Point mutations in a minibinder against a cyanobacterial low-complexity protein

The target was a low-complexity protein from Cyanobacteriota, possibly a single domain of it. The binding site lay mostly on loops and short strands, where hydrophobic side chains alternated with polar and charged ones.

Target sequence: MKLTHAAVLALFTPLLWLSPAKAENPDHVQQLLETRACMGCDLSGADLSQHHLIGADLRNADLSGANLTEANLEGADLTGANLEGANLTDAFLNQASLHEANLVDVNFTRASLIEVDVTRADMQDLTITEATIYNTQIGVGGLAPEPGEDVEF

Starting binder, 69 residues: SLAALFAEIDRKFRKADRGASPDDRRRLRAVRAKRVRQILRKAAGGERLTPLEIFYLKQNPEIYREEAQ

A model of the two together, with the target as the first chain:
């Protein structure tokens, strides 16, 4: 079977393709953690898990692929940020702005999304399993719930 | 139910506060005070408050007292 060699090679794909995300610019990570301000920064792949980023200014930051698990982003301004592929499992985003953010392929599993501004955000391929959503127009695959509908509880 | 939802929201807020440094608590107070001021301006403009807005005032009684003076 000529396809057998390709299938076998696929089964031995090295774990290196699943390497942990690392920040492309560690000075920007330090700036964020010390000042809570990193507008336009390159934070792609950063490990920001369990950090308190309350009220942080992250406008237009690149957070693609970042690990934000259990991060506290209450009141953070993520307007225009790129969060494509980011992991926000168990994160707190209450009262954050995701206005015009790129949320493609974001994992919001068990996240808290209460009064979050998601207007004009790109919301394709979201995961919202067990998320707490209230007064937030978020939906799977970019669909927003209609006004007055109960969203996931 | 709405009561069950607000219990869950309260639990999420309490979990978010765990491990907060004094600086983090100051930042949390600032974010929450901003929201309380928005709610109070809405009420002063004669608009009805939503159940969530009333919940926020009840969860932040010291901020409410300070901002309502």
């Amino acid at each position: 079977m000529k396809l057998t060699h390709a299938a076998v090679l696929a089964l031995f794909t090295p774990l290196l393709w699943l390497s942990p995300a690392k920040a492309e610019n560690p000075d920007h990570v330090q700036q964020l953690l010390e000042t809570r301000a990193c507008m336009g920064c390159d934070l792609s792949g950063a490990d920001l898990s369990q950090h308190h980023l309350i009220g942080a200014d992250l406008r237009n930051a690149d957070l693609s692929g970042a690990n934000l698990t259990e991060a506290n982003l209450e009141g953070a301004d993520l307007t225009g940020a790129n969060l494509e592929g980011a992991n926000l499992t168990d994160a707190f985003l209450n009262q954050a702005s995701l206005h015009e953010a790129n949320l493609v392929d974001v994992n919001f599993t068990r996240a808290s999304l209460i009064e979050v501004d998601v207007t004009r955000a790109d919301m394709q391929d979201l995961t919202i399993t067990e998320a707490t959503i209230y007064n937030t127009q978020i939906g799977v695959g970019g669909l927003a719930p209609e006004p007055g509908e109960d969203v996931e509880f | 139910s709405l009561a069950a939802l607000f219990a869950e929201i309260d639990r999420k807020f309490r979990k978010a506060d765990r491990g907060a440094s004094p600086d983090d608590r100051r930042r949390l107070r600032a974010v929450r005070a901003k929201r309380v001021r928005q709610i109070l301006r809405k009420a002063a403009g004669g608009e009805r408050l939503t159940p969530l807005e009333i919940f926020y005032l009840k969860q932040n009684p010291e901020i409410y007292r300070e901002e309502a003076q």

Helix 1 of the binder ran from target Y134 past I114 to F92 and N72. Helix 2 stretched from target R36 across I54 and E74 to E115, and helix 3 lay beside target Y134. All structures and binding outcomes here were predicted, and none had experimental support. Each mutant was compared with the parent, the best design up to that point. Mutated positions always belong to the binder.

1. R25->E reversed the charge of a helix 2 residue that had no stable contact with the target. The model indicated essentially unaltered binding, and the parent was retained. E25 also stayed off the interface, which probably explained the tolerance, although binder R18 gained a backbone hydrogen bond to target H52.

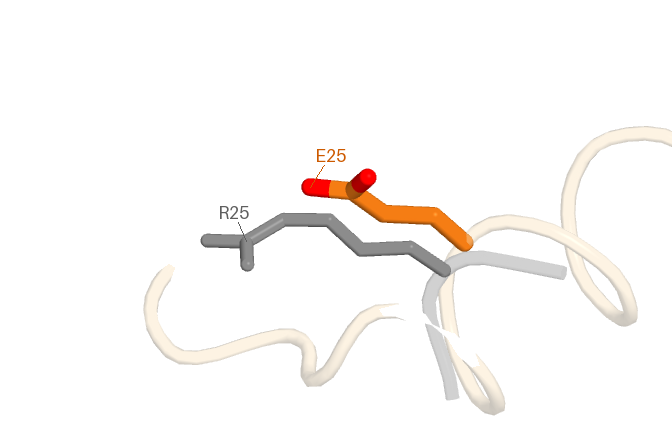
The site of R25->E, with the old side chain in gray and the new in orange; target residues, blue in other close-ups, are too distant to appear. Each close-up shows one of several predicted models, with close polar atoms joined by dashes; only those that persist from model to model count as bonds in the text.

2. A16->I enlarged a helix 1 residue that lay against target F92 and made a backbone hydrogen bond to target N72. With this mutation, the binder was predicted to bind worse, and it was discarded. I16 still touched F92, but the N72 bond disappeared, as did the binder E8 bond to target T132 and the binder F13 contact with target N94. The branched side chain may have pushed the helix away.

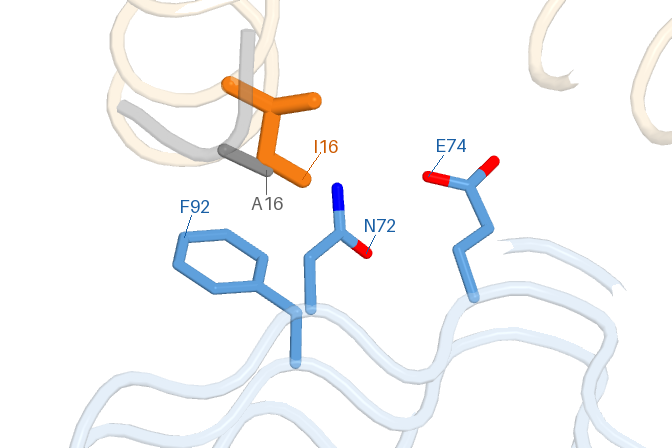
A16->I, shown with target N72, E74 and F92.

3. A16->E placed an acid at the same position beside target F92 and N72. This variant lost predicted affinity and was set aside. E16 touched F92 but sat close to the like charge of target E74, and the N72 bond was again absent. Repulsion may have contributed, but both replacements suggested that a small residue let the backbone reach N72.

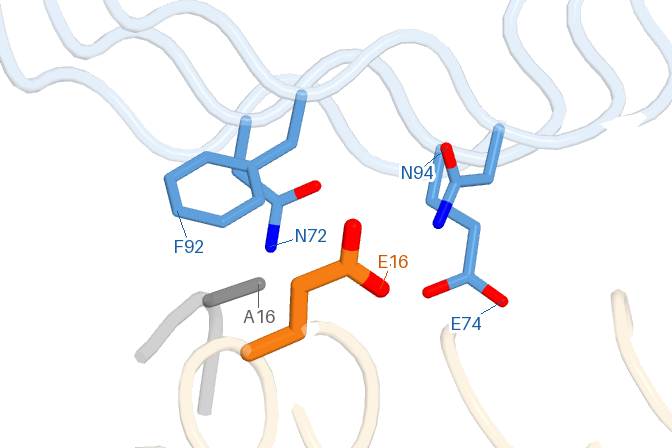
A16->E, shown with target N72, E74, F92 and N94.

4. D24->N neutralized a helix 2 residue that formed a salt bridge with target R36 and rested on target H52 and I54. Under this mutation, computed binding was worse, so D24 stayed. N24 preserved the packing but offered R36 only a hydrogen bond. Because the two side chains are nearly identical in shape, the missing charge was the likely cause.

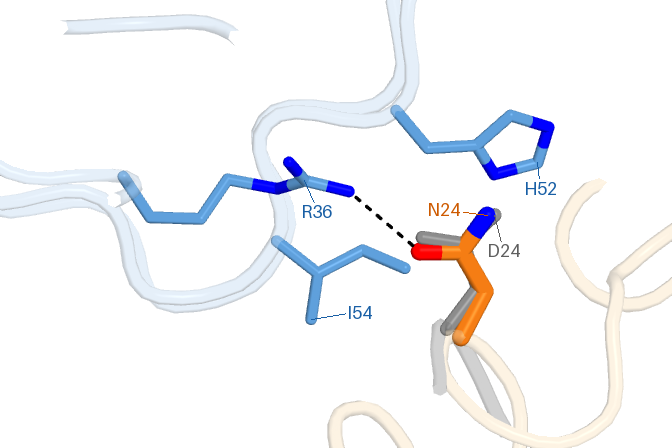
D24->N, shown with target R36, H52 and I54.

5. L5->M altered a helix 1 residue that contacted target Y134 and F153. The predicted outcome was no appreciable change in affinity, and the parent stood. M5 kept Y134 but not F153, suggesting that either hydrophobic side chain served and that the F153 contact mattered little.

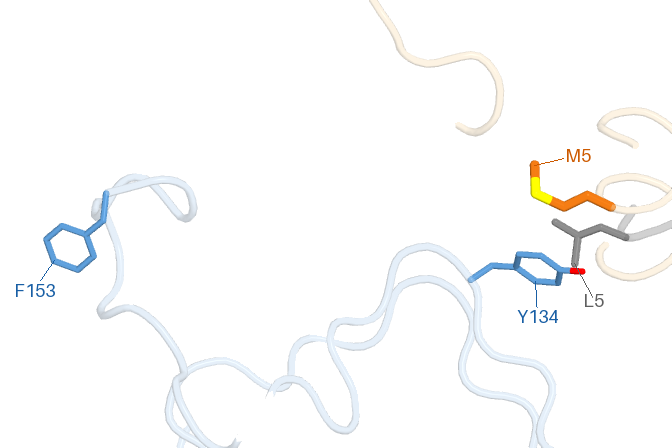
L5->M, shown with target Y134 and F153.

6. F13->P replaced a helix 1 ring that lay against target E74 and N94. The model indicated impaired binding, and the mutation was dropped. P13 made no lasting target contact, and new hydrogen bonds from binder K12 to target T132 and binder R18 to target H52 did not compensate. Proline lacks a backbone amide hydrogen and may also have distorted the helix.

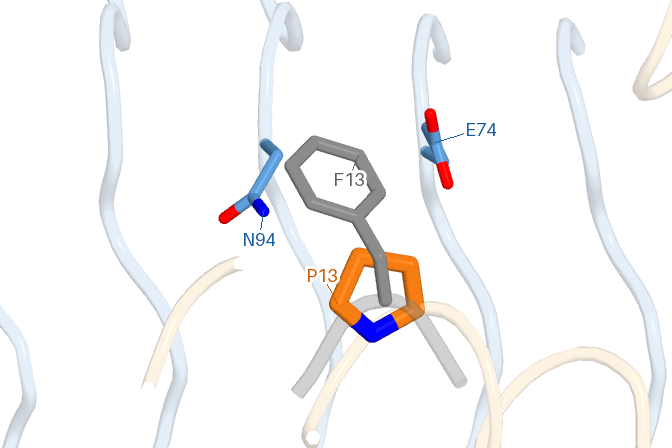
F13->P, shown with target E74 and N94.

7. V31->Y introduced a large aromatic residue in helix 2, where valine sat against target E74 and G75. The mutant was expected to bind far worse and was rejected. No reliable bound arrangement emerged, so new contacts could not be assigned. Glycine lets a partner approach the target backbone closely, and there was probably no room for a ring.

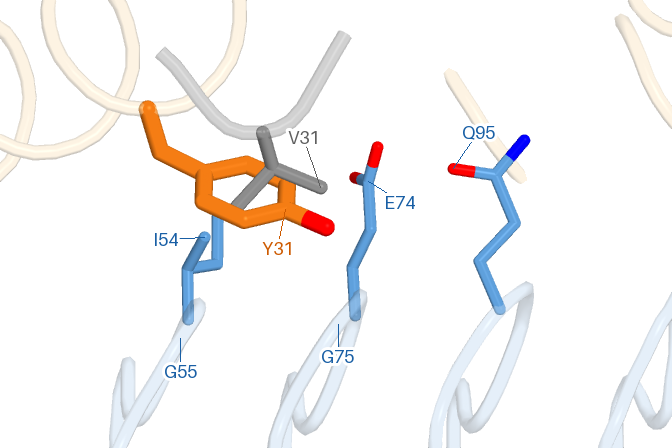
V31->Y, shown with target I54, G55, E74, G75 and Q95.

8. D24->T substituted a neutral, branched residue for the aspartate that paired with target R36 and touched H52 and I54. The variant suffered a large loss of predicted affinity and was not kept. The model could not place it on the target with confidence. Threonine gave up both the charge and the shape of aspartate, which may explain why it fared worse than asparagine.

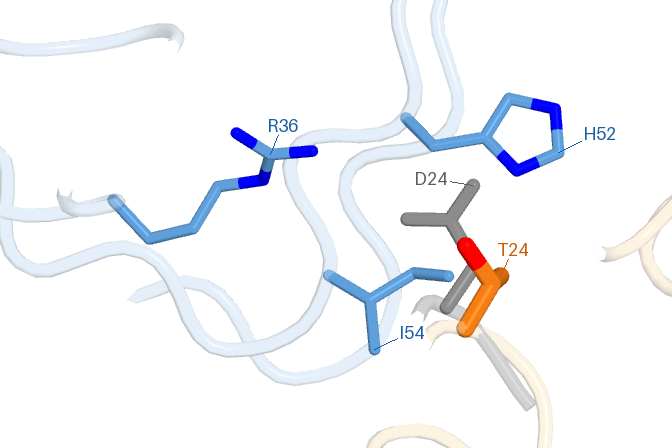
D24->T, shown with target R36, H52 and I54.

9. D24->F put a hydrophobic ring at the same position beside target R36, H52 and I54. Under this mutation, modelled binding was much worse, and the parent was retained. The docking was again uncertain. Together, the substitutions implied that this spot called for a compact, negatively charged partner for R36.

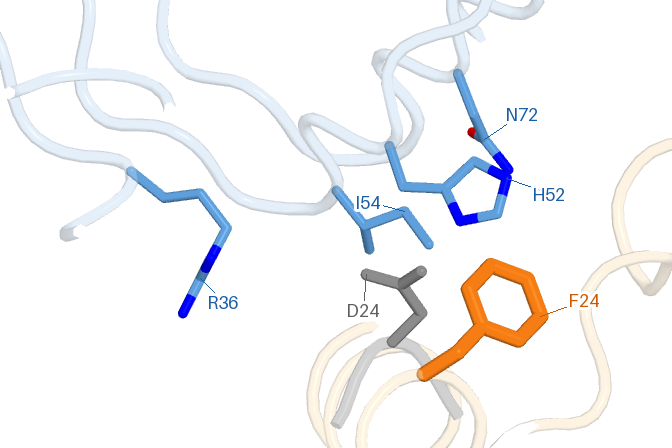
D24->F, shown with target R36, H52, I54 and N72.

10. R25->V replaced the noncontacting arginine of helix 2 with a small hydrophobic residue. Affinity was predicted to be about the same, and R25 stayed. V25 did not engage the target either. Tolerance of both glutamate and valine was consistent with a position outside the interface.

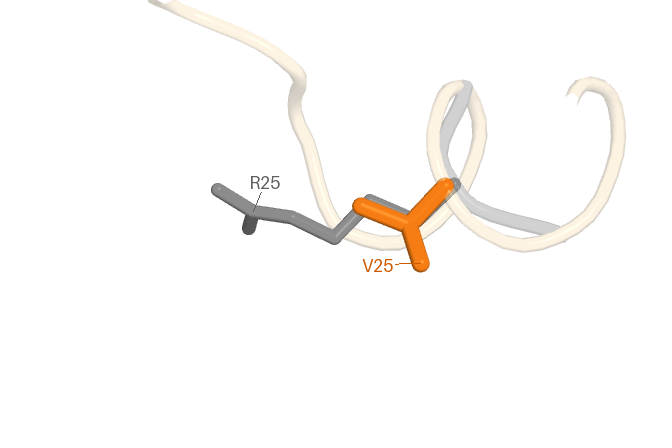
R25->V, with no target residue near enough to be drawn.

11. G19->A added a methyl group in the loop between helices 1 and 2, where glycine only grazed target H52. The model indicated weaker binding, and the mutation was discarded. A19 likewise hardly reached H52, but the binder lost the A16 bond to target N72 and the F13 contact with target N94. Glycine may have allowed a turn that held the end of helix 1 in place.

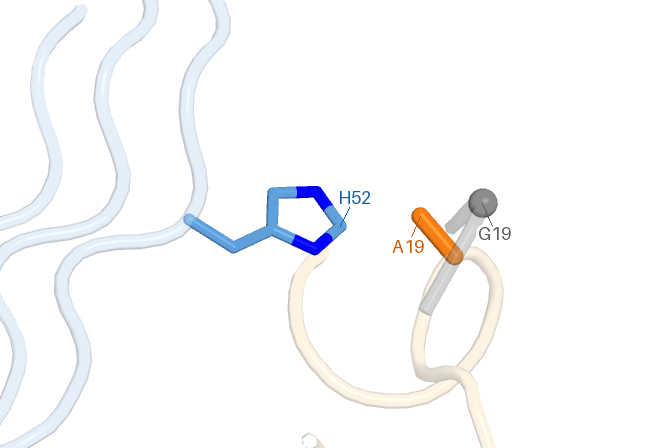
G19->A, shown with target H52.

12. L52->M changed a helix 3 residue that rested on target I114, E115 and Y134. With this mutation, the binder was predicted to bind better, and it became the parent. M52 kept E115 and Y134, while binder K12 and F13 now reached target I114. Binder K12 lost its bond to the target R110 backbone, and binder D24 gained one to target H52, as it had in the A16 and G19 mutants. The flexible, unbranched methionine may have let the helices settle more favorably around I114.

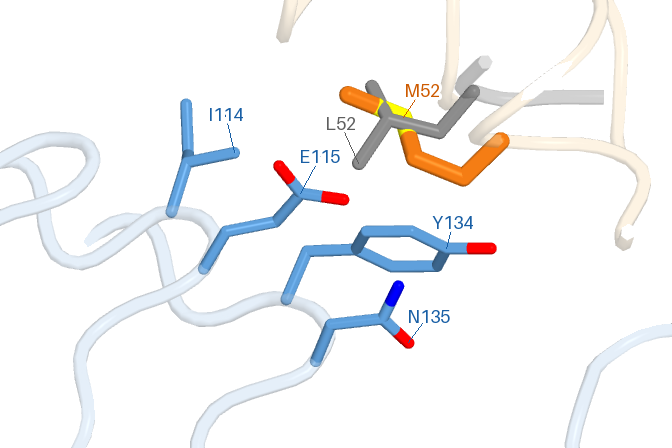
L52->M, shown with target I114, E115, Y134 and N135.

13. D17->E lengthened an acidic residue near the end of helix 1 that had no persistent target contact. The variant gained predicted affinity and was carried forward with M52. E17 remained off the target. Binder R18 gained a backbone hydrogen bond to target H52, while binder D24 lost its H52 bond and I54 contact. These shifts did not clearly explain the gain, although the greater helix propensity of glutamate may have helped.

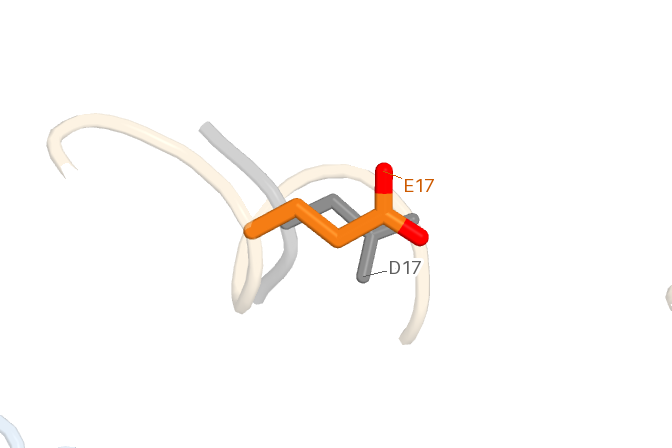
D17->E, with no target residue near enough to be drawn.

14. Y56->F removed the hydroxyl from a helix 3 residue that both packed against and hydrogen-bonded to target Q95. Under this mutation, computed binding was essentially unaffected, and the parent stood. F56 kept the packing without the bond, so the hydroxyl appeared dispensable.

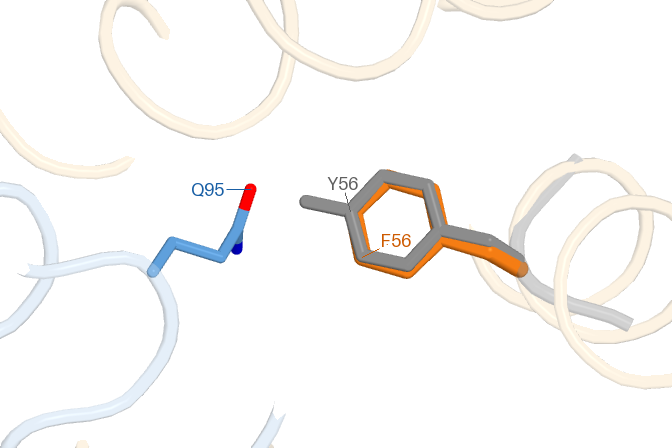
Y56->F, shown with target Q95.

15. F13->R placed a long, basic side chain in helix 1, where the parent's ring touched target E74, N94 and I114. The predicted outcome was a gain of affinity, and this mutant became the parent. R13 lay against target F92. Binder K12 also reached F92 and hydrogen-bonded to target T132, and binder D24 regained target I54. In exchange, binder F6 and I9 left target Y134, and binder K15 left F92. Unlike proline, arginine suits a helix and can pack along an aromatic ring, which may have favored the new arrangement.

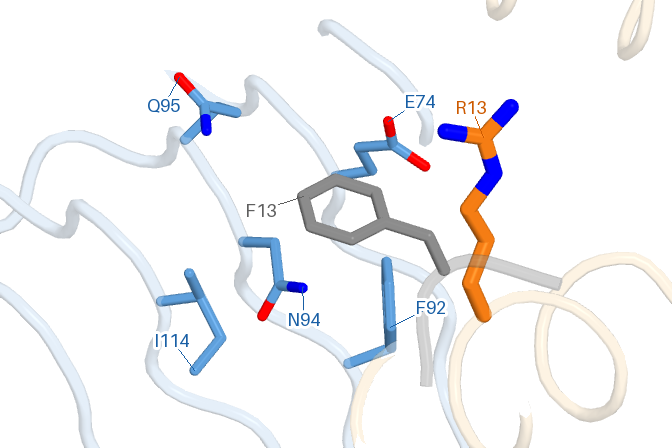
F13->R, shown with target E74, F92, N94, Q95 and I114.

16. V31->I added one carbon to the helix 2 residue facing target E74 and G75. The model indicated little change in binding, so V31 stayed. I31 kept G75 and traded E74 for target I54. The site apparently accommodated modest growth, though not the bulk of tyrosine.

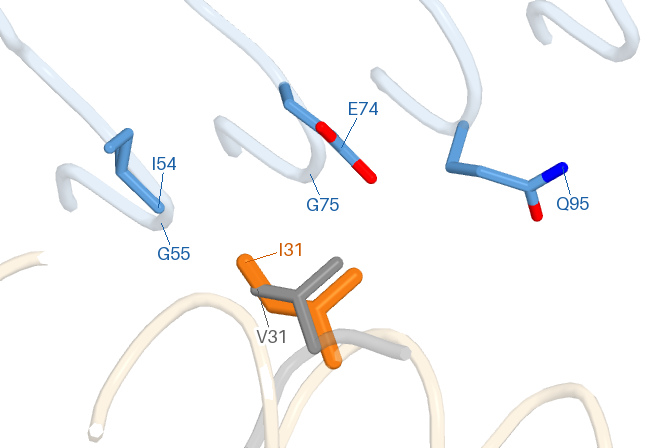
V31->I, shown with target I54, G55, E74, G75 and Q95.

17. E8->D shortened a helix 1 residue that, in this parent, only brushed target T132. The mutant was expected to bind about equally well and was not adopted. D8 formed a hydrogen bond to T132, but the bond may have done little more than replace one with water.

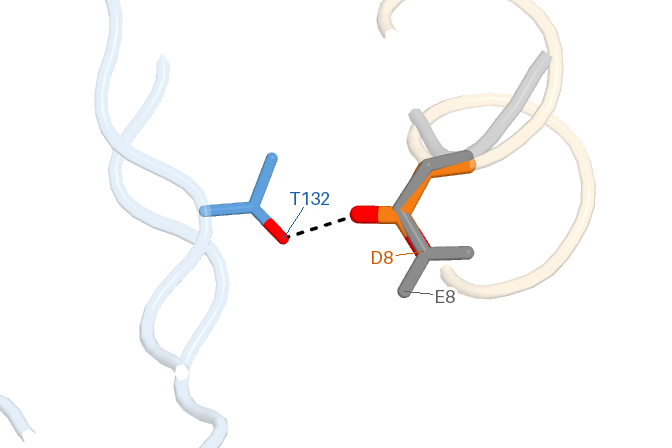
E8->D, shown with target T132.

The best design was mutant 15, which combined L52->M, D17->E and F13->R. Its predicted binding was far better than that of the starting binder, and its interface was modelled with confidence.

Final sequence: SLAALFAEIDRKRRKAERGASPDDRRRLRAVRAKRVRQILRKAAGGERLTPMEIFYLKQNPEIYREEAQ

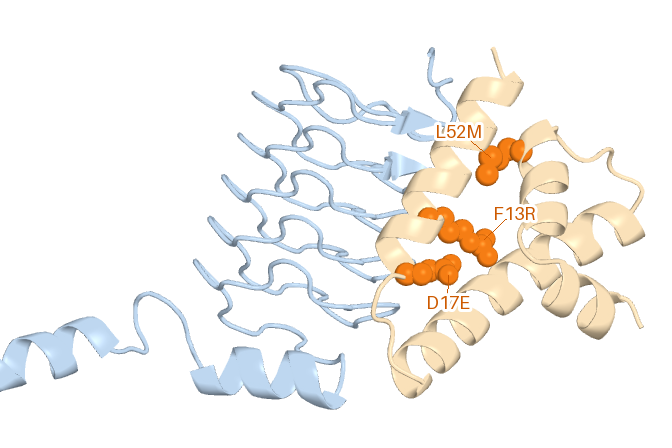
The final complex, with the target in pale blue, the binder in pale orange and the side chains that differ from the start as orange spheres.

The predictions favored a binder with a compact acid at position 24 to pair with target R36, and a small aliphatic residue at 31 against target G75. They also favored alanine at 16, whose backbone bonded to target N72, with glutamate at 17 and glycine at 19 nearby. Arginine was preferred at 13, beside target F92. The hydrophobic patch of target I114 and Y134 was covered by binder L5, I9 and M52, with methionine preferred over leucine at 52. The final model also showed salt bridges from binder R32 to target E74 and binder R35 to target E115, and hydrogen bonds from binder K12 to target T132 and the R110 and A111 backbone, although these binder positions were never varied. Positions 5, 8, 25 and 56 tolerated the replacements tried without predicted benefit. The predictions argued against losing the charge at 24, a bulky ring at 31, larger side chains at 16 or 19, and proline at 13.